User: The target is a methyltransferase type 12 domain-containing protein from Acetobacteraceae.

Target sequence: MRPEEKAENCARYAERLARFGHDPRSLGWDKRQHRLRYAALLDYWPRERLSVLDVGCGFGDLAGFCAAGGRDIAYTGIDLSPELIATGSAAAPDRDLRVWDWDVEGAPGRFDLILASGLFHHRLEDSEGFIHRMLLRFRAAAAMGFAVNFMSTTAERRYPHLHYADPAAMLAQGLSLSRRVLLRHDYMPFEFTLIVDLRQEFAAASSAFAGFEALVDLPPSEE

Starting nanobody, numbered sequentially along the chain: QVQLQESGGGLVQAGGSLTLSCAVSGLTFSRYTMGWFRQAPGKEREFVAAISWSDGDAYYTDSVKGRFTISRDNAKNTVFLQMNSLKPEDTAVYYCAAKDAELDLVLDSEDVVDYWGQGTQVTVSS

In silico complex, binder last:
């Protein structure tokens, strides 16, 4: 993102925050569907305790969603907006929320899982370049994988301030990063989630597919 | 042939009240978030109020909160703005706006508006 685009981003969210408070509408979204977006990012991944980085986290409400659903995670949220982070920290003082610019500060650490909701929705001068750079950063910083969502070119209405991604092109980009990819385009007509699983094991005895062991006749252990 | 037709504008004394109406045709009204924007002379058009397509989940810009009430009658395809305790700074052209609810976007910017009314003048004299 260019410096002026970062400044416009922060100003836009500060204005909305003044209007709506701690509410999904401060992030530009109707409050009815934000939990559906979190579920689409999370449901693929194991429910064991994972370290999770939430990029463009806003208030950090994804952590609250996980807790309410009984998903135990070590949460870190980053956002450019000091006002959103301050509001989220006031609501949940023990939550690890940071004002962070990856372009300036580099990766905030290594994590099992990296999630981004709405990070790529606002149109930039070079949205495709921003997406590409961020997906490479996520691959470098995630041990297990990452999940991101996009506005879809299948949307019946397109607004000039939003970036609409081609699902086929994003699937191809995901496959360039891993052979284990899921694209989910079944929960909204205008949005999809790309899941890139970086676990390279693809053996007869292991798979990311839920219930794998029950569906496979494994040989007896030699140990 | 979507049409949004505002009515109810006019001249009113400070502290007075006014009700704006917007009659909507050519769309499936129950599938739109409806709202009001206003433009004072020499200023940019600004968000005033919006109401969800589903029931009455309404939101407002800070300067009108507690004084203005947006409502809708889905049976009559009409949205209303009740303006109470009017101030000279409320003087503007008021525009009815419609946003298709397919995209789960908040109606707080003209950038997401699909259809506009022609506008109705509200003048608040001191």
């Amino acid at each position: 993102m260019r410096p002026e685009e970062k400044a416009e981003n922060c100003a836009r969210y500060a204005e909305r925050l003044a209007r709506f408070g701690h509410d999904p509408r401060s992030l530009g979204w109707d409050k009815r569907q934000h939990r559906l977006r979190y579920a689409a990012l999370l449901d693929y991944w194991p429910r064991e305790r994972l370290s999770v980085l939430d990029v463009g986290c806003g208030f950090g409400d994804l952590a609250g969603f996980c807790a309410a659903g009984g998903r135990d995670i070590a949460y870190t949220g980053i956002d450019l907006s000091p006002e959103l982070i301050a509001t989220g920290s006031a609501a949940a003082p023990d939550r690890d929320l940071r004002v962070w610019d990856w372009d300036v500060e580099g990766a905030p650490g290594r994590f099992d899982l990296i999630l981004a909701s709405g990070l790529f929705h606002h149109r930039l001068e070079d949205s495709e370049g921003f997406i590409h750079r961020m997906l490479l950063r996520f691959r470098a910083a995630a041990a297990m994988g990452f999940a991101v969502n996009f506005m879809s070119t299948t949307a019946e209405r397109r607004y000039p301030h939003l970036h609409y991604a081609d699902p086929a092109a994003m699937l191809a980009q995901g496959l360039s990063l891993s052979r284990r990819v899921l694209l989910r385009h079944d929960y909204m007509p205008f949005e999809f989630t790309l899941i890139v699983d970086l676990r390279q094991e693809f053996a007869a005895a292991s798979s990311a597919f839920a219930g794998f062991e029950a569906l496979v006749d494994l040989p007896p252990s030699e140990e | 042939q979507v049409q949004l037709q505002e009515s109810g504008g006019g001249l009113v004394q400070a502290g007075g009240s006014l009700t704006l109406s917007c009659a909507v045709s050519g769309l499936t009204f129950s599938r739109y978030t409806m709202g009001w924007f206003r433009q004072a002379p020499g200023k940019e058009r600004e968000f005033v109020a919006a109401i969800s397509w589903s029931d009455g989940d309404a939101y407002y810009t800070d300067s009108v909160k507690g004084r203005f009430t947006i409502s809708r009658d889905n049976a009559k395809n009409t949205v209303f703005l009740q303006m109470n305790s009017l101030k000279p700074e409320d003087t503007a052209v008021y525009y009815c706006a419609a946003k298709d609810a397919e995209l789960d976007l908040v109606l707080d910017s003209e950038d997401v508006v699909d259809y506009w009314g022609q506008g109705t003048q509200v003048t608040v004299s001191s």

All structures and binding effects discussed here are computed rather than measured.

The first candidate carries D100S, D104R and D108E in CDR3. D100 forms salt bridges with the target's R157, D104 with R37, and D108 with R16 and R19. Assess whether these mutations damage binding.

Reply: They do; predicted binding suffers greatly, and no reliable pose emerges. Removing one acid and reversing another's charge probably suits this arginine-rich surface poorly. The starting design remains the reference.

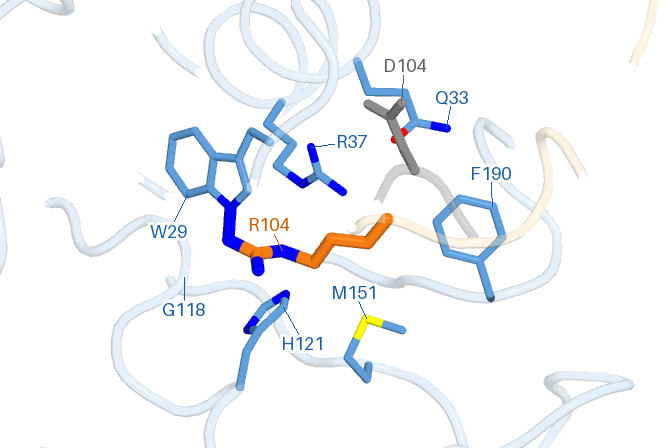
D104R near the target's W29, Q33 and R37, with the old side chain gray, the new one orange and target residues blue. Here and below, any dashes link polar atoms that lie close in one sampled model; a bond that most other predictions lack is treated as absent in the text.

User: Besides pairing with R37, D104 lies against the target's W29, D30 and Q33, while D111 touches H161. Would D104H, D108Y and D111T help or hurt?

Reply: Hurt, severely, the predictions say. The binder's position becomes uncertain, plausibly because two acids that paired with arginines are gone.

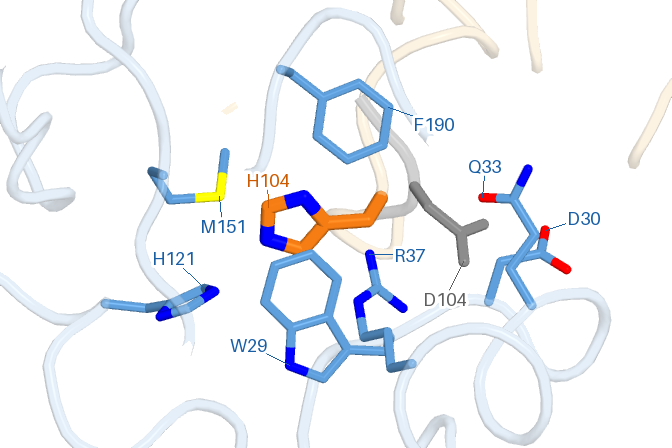
D104H laid onto the reference pose, near the target's W29, D30 and R37.

User: In CDR2, S52 hydrogen-bonds to the target's R32 and D57 pairs with its K31. Do S52V and D57G, with D111Y at the H161 contact, strengthen the hold?

Reply: No, modelled binding gets much weaker, with no trustworthy placement. Losing D57's charge or crowding H161 could contribute, but the mutations' effects can't be separated.

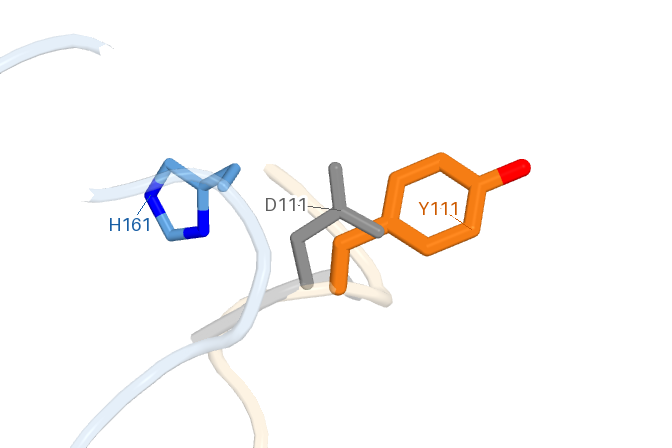
D111Y laid onto the reference pose, beside the target's H161.

User: The binder's L105 nestles against the target's W29, Y159 and L162. Does L105F, with D104E and D108S at the arginine-binding acids, hurt binding?

Reply: Yes, predicted binding falls, and the pose is unresolved. Serine gives up the charge facing R16 and R19, and the two larger side chains may fit poorly.

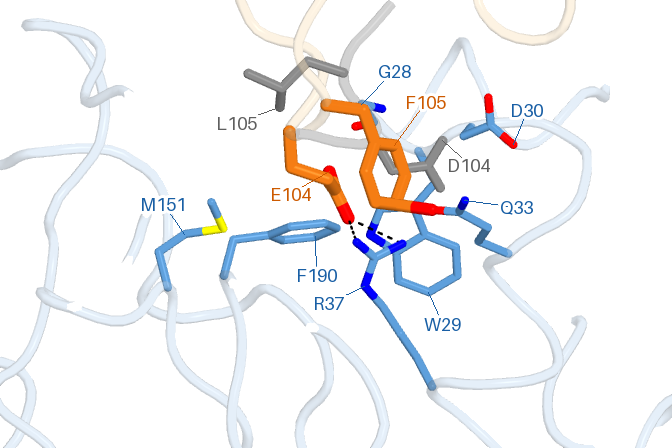
D104E and L105F near the target's W29, R37 and M151.

User: L103 sits against the target's M151, Y159 and F190, and V112 against H161. Indicate whether L103E and V112A, with D104E opposite R37, raise, lower or preserve binding.

Reply: They lower it in the predictions, leaving no dependable pose. A charge at 103 may be costly among largely nonpolar neighbours. The starting design is still the reference.

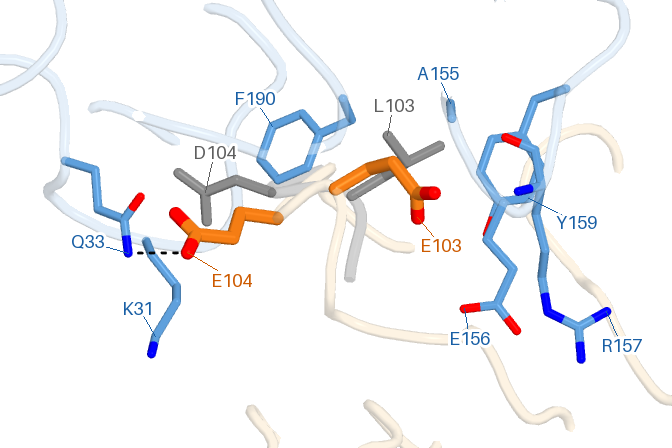
D104E and L103E near the target's Q33, Y159 and F190.

User: Next are L103Q, V106I and S109E. L103 occupies that same patch, V106 meets the target's F20, R25 and G28, and S109 has no consistent partner. Assess whether they damage binding.

Reply: They don't; predicted binding improves, and this candidate becomes the reference. Q103 keeps leucine's contacts and adds hydrogen bonds to the target's Y164 and R157 backbone. I106 retains the backbone hydrogen bond to G28 and also reaches R16. E109 forms a salt bridge with R16 and touches H161. Any of these additions could contribute.

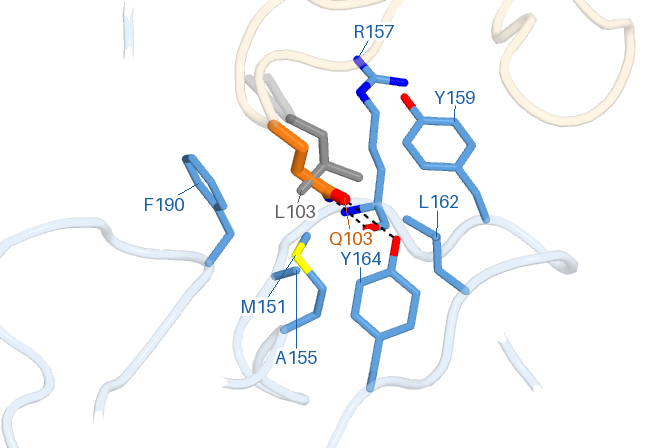
L103Q among the target's M151, R157, Y159, Y164 and F190.

User: In this reference, Y32 in CDR1 hydrogen-bonds to the target's R157, S52 now bonds to D30, and L105 touches W29, Y159 and L162. Would Y32I, S52V and L105I help or hurt?

Reply: Help, by a large predicted margin, so all three carry into the new reference. I32 has no lasting contact, V52 rests against the target's D30 and K31, and I105 keeps W29 and L162 but loses Y159. The binder's R31 and T33 gain hydrogen bonds to K31 and D30 respectively, and D57 switches from K31 to R32. The gain may reflect the loops settling differently. S52V also appeared in a much weaker candidate, so context seems to matter.

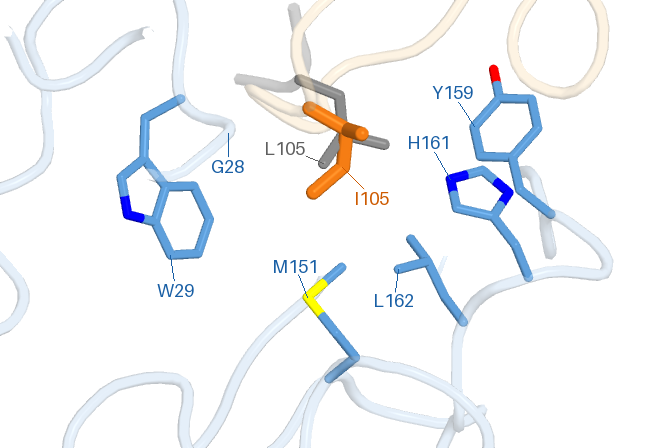
L105I near the target's W29, Y159 and L162.

User: D104 still pairs with the target's R37, E109 pairs with R16, and D111 touches H161. Do D104Q, E109Q and D111T strengthen the hold?

Reply: No, computed binding gets far weaker, and no convincing pose remains. Three negative charges disappear, and glutamine can hydrogen-bond but cannot replace a salt bridge.

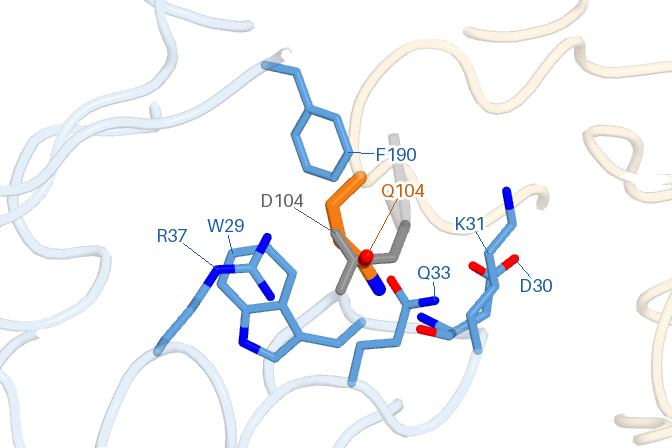
D104Q laid onto the reference pose, near the target's W29, K31 and R37.

User: The binder's R31 pairs with the target's E156, D100 with R157, and D111 lies against H161. Do R31Q, D100H and D111E hurt binding?

Reply: Yes, predicted binding drops sharply. Q31 loses regular contact, H100 meets R157 with a hydrogen bond instead of a salt bridge, and E111 only grazes Y159, P160 and H161. The two lost charge pairs are a likely cause.

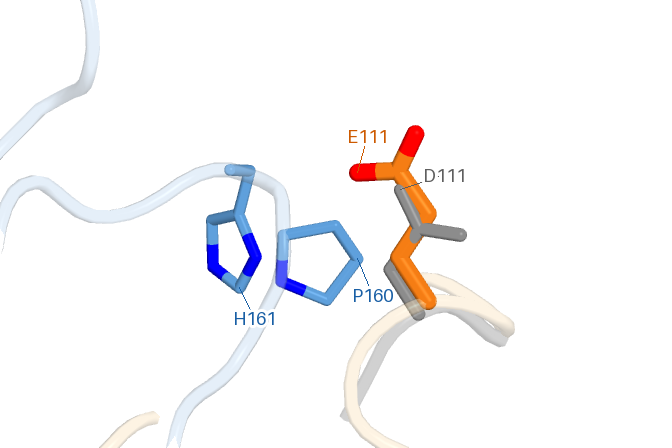
D111E beside the target's P160 and H161.

User: V52 touches the target's D30 and K31, Y59 lies against F20 and R25 and hydrogen-bonds to D30, and Q103 bonds to Y164 and R157. Indicate whether V52Y, Y59I and Q103Y raise, lower or preserve binding.

Reply: They lower modelled binding greatly, and the arrangement is uncertain. The new tyrosines may be too bulky, while isoleucine lacks Y59's hydroxyl.

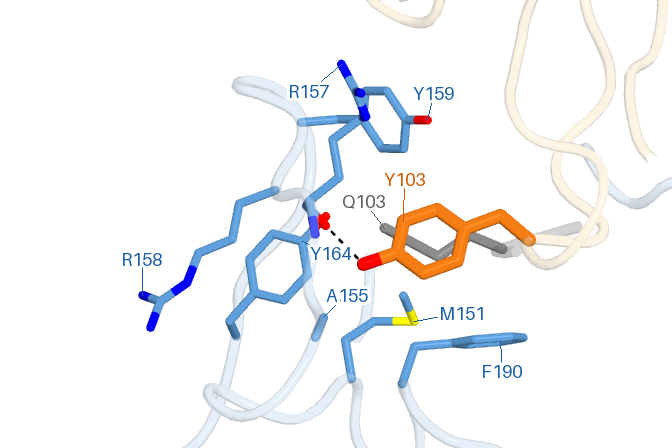
Q103Y near the target's M151, Y159, Y164 and F190.

User: R31 pairs with the target's E156, L107 just brushes D30, and D114 pairs with R157 and hydrogen-bonds to Y159. Assess whether R31K, L107P and D114G damage binding.

Reply: They do; predicted binding suffers heavily, with no settled pose. Lysine preserves the charge, so likelier causes are the missing D114 carboxylate or proline distorting CDR3.

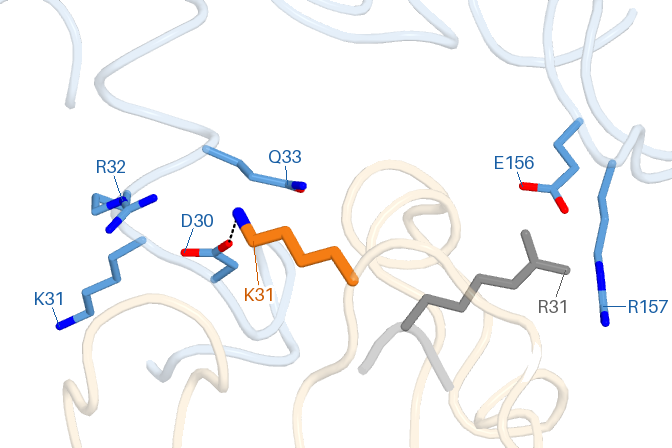
R31K near the target's K31, E156 and R157.

User: A58's backbone bonds to the target's R25, E102 touches F190 and sits near the like-charged E156, and D108 pairs with R16 and R19. Would A58I, E102L and D108Y help or hurt?

Reply: Hurt, and the predicted loss is large. I58 keeps its backbone bond. L102 keeps F190 and removes the like-charge pairing, but loses a backbone bond to the target's K31. Y108 hydrogen-bonds to E15 and R19 and touches F20, which probably doesn't make up for two salt bridges.

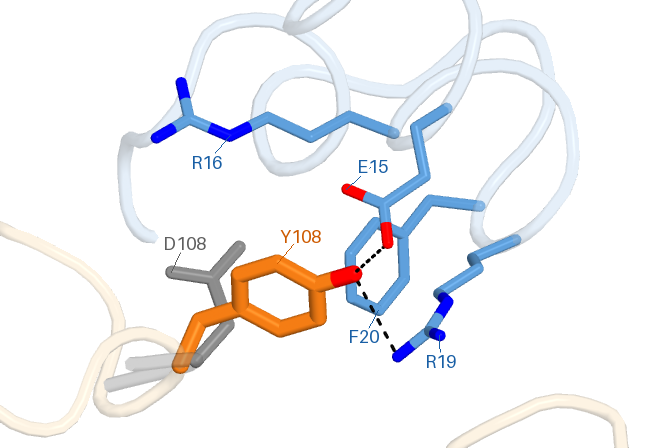
D108Y among the target's E15, R16, R19 and F20.

User: D104, D108 and D114 all pair with target arginines. Do D104K, D108H and D114S strengthen the hold?

Reply: No, binding is expected to be much weaker, and the binder finds no clear position. All three acids are gone, and lysine would likely repel R37.

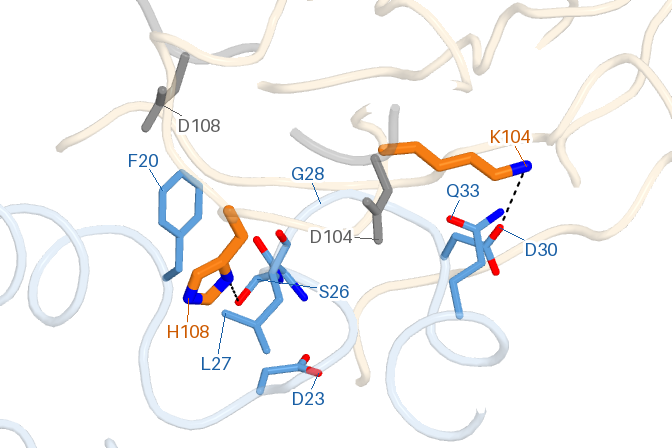
D104K and D108H with the target's F20, G28, D30 and Q33.

User: D57 pairs with the target's R25 and R32, E102 touches F190, and Q103 bonds to Y164 and R157. Do D57S, E102Y and Q103H hurt binding?

Reply: Yes, substantially, in the predictions. S57 only skims D30 and R32, although the binder's D55 picks up R32. Y102 lies against E156, P189 and F190. H103 keeps glutamine's packing but neither hydrogen bond. The added aromatic contact apparently cannot offset the lost polar bonds.

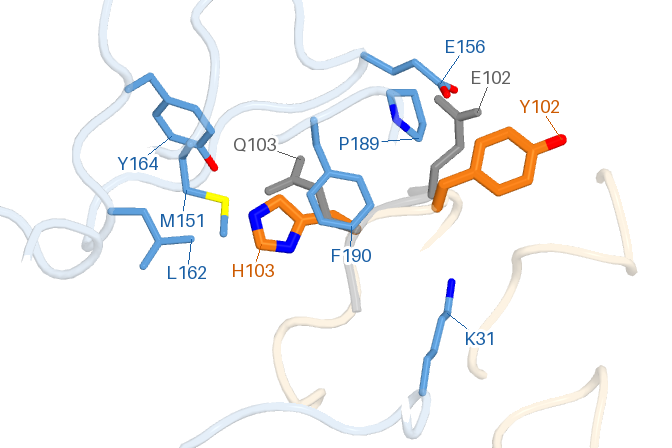
Q103H and E102Y near the target's E156, Y164, P189 and F190.

User: Which design is best overall, and what does this target want?

Reply: The best carries Y32I, S52V, L103Q, L105I, V106I and S109E. Its predicted binding is far better than the start's, with moderate confidence in the interface.

Final sequence: QVQLQESGGGLVQAGGSLTLSCAVSGLTFSRITMGWFRQAPGKEREFVAAIVWSDGDAYYTDSVKGRFTISRDNAKNTVFLQMNSLKPEDTAVYYCAAKDAEQDIILDEEDVVDYWGQGTQVTVSS

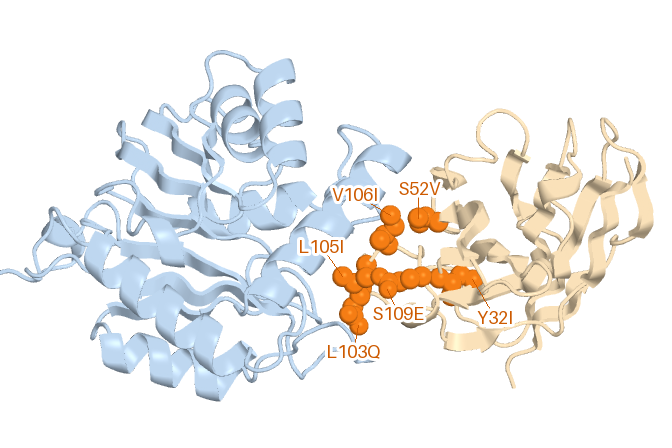
The whole final complex, with the target pale blue, the binder pale orange and the mutated side chains as orange spheres.

Mutations always come in threes here, so single-position preferences are inferences. The predictions chiefly favor acids facing the target's arginines: D104 for R37, D108 for R16 and R19, E109 for R16, D100 and D114 for R157, and D57 for R25 and R32. Every candidate that alters D104 or D108 fares worse, even with glutamate.

Between these charges, they favor neutral glutamine at 103, which both packs and hydrogen-bonds, and branched aliphatic residues: V52 against the target's D30 and K31, I105 against W29 and L162, and I106 against F20. They also support keeping the binder's R31 opposite E156, Y59 against F20 and R25, and D111 beside H161.

The changes to avoid, on these predictions, are neutralizing or reversing the arginine-facing acids, putting a charge or ring at 103, and adding bulky aromatics at 52, 102, 105, 108 or 111.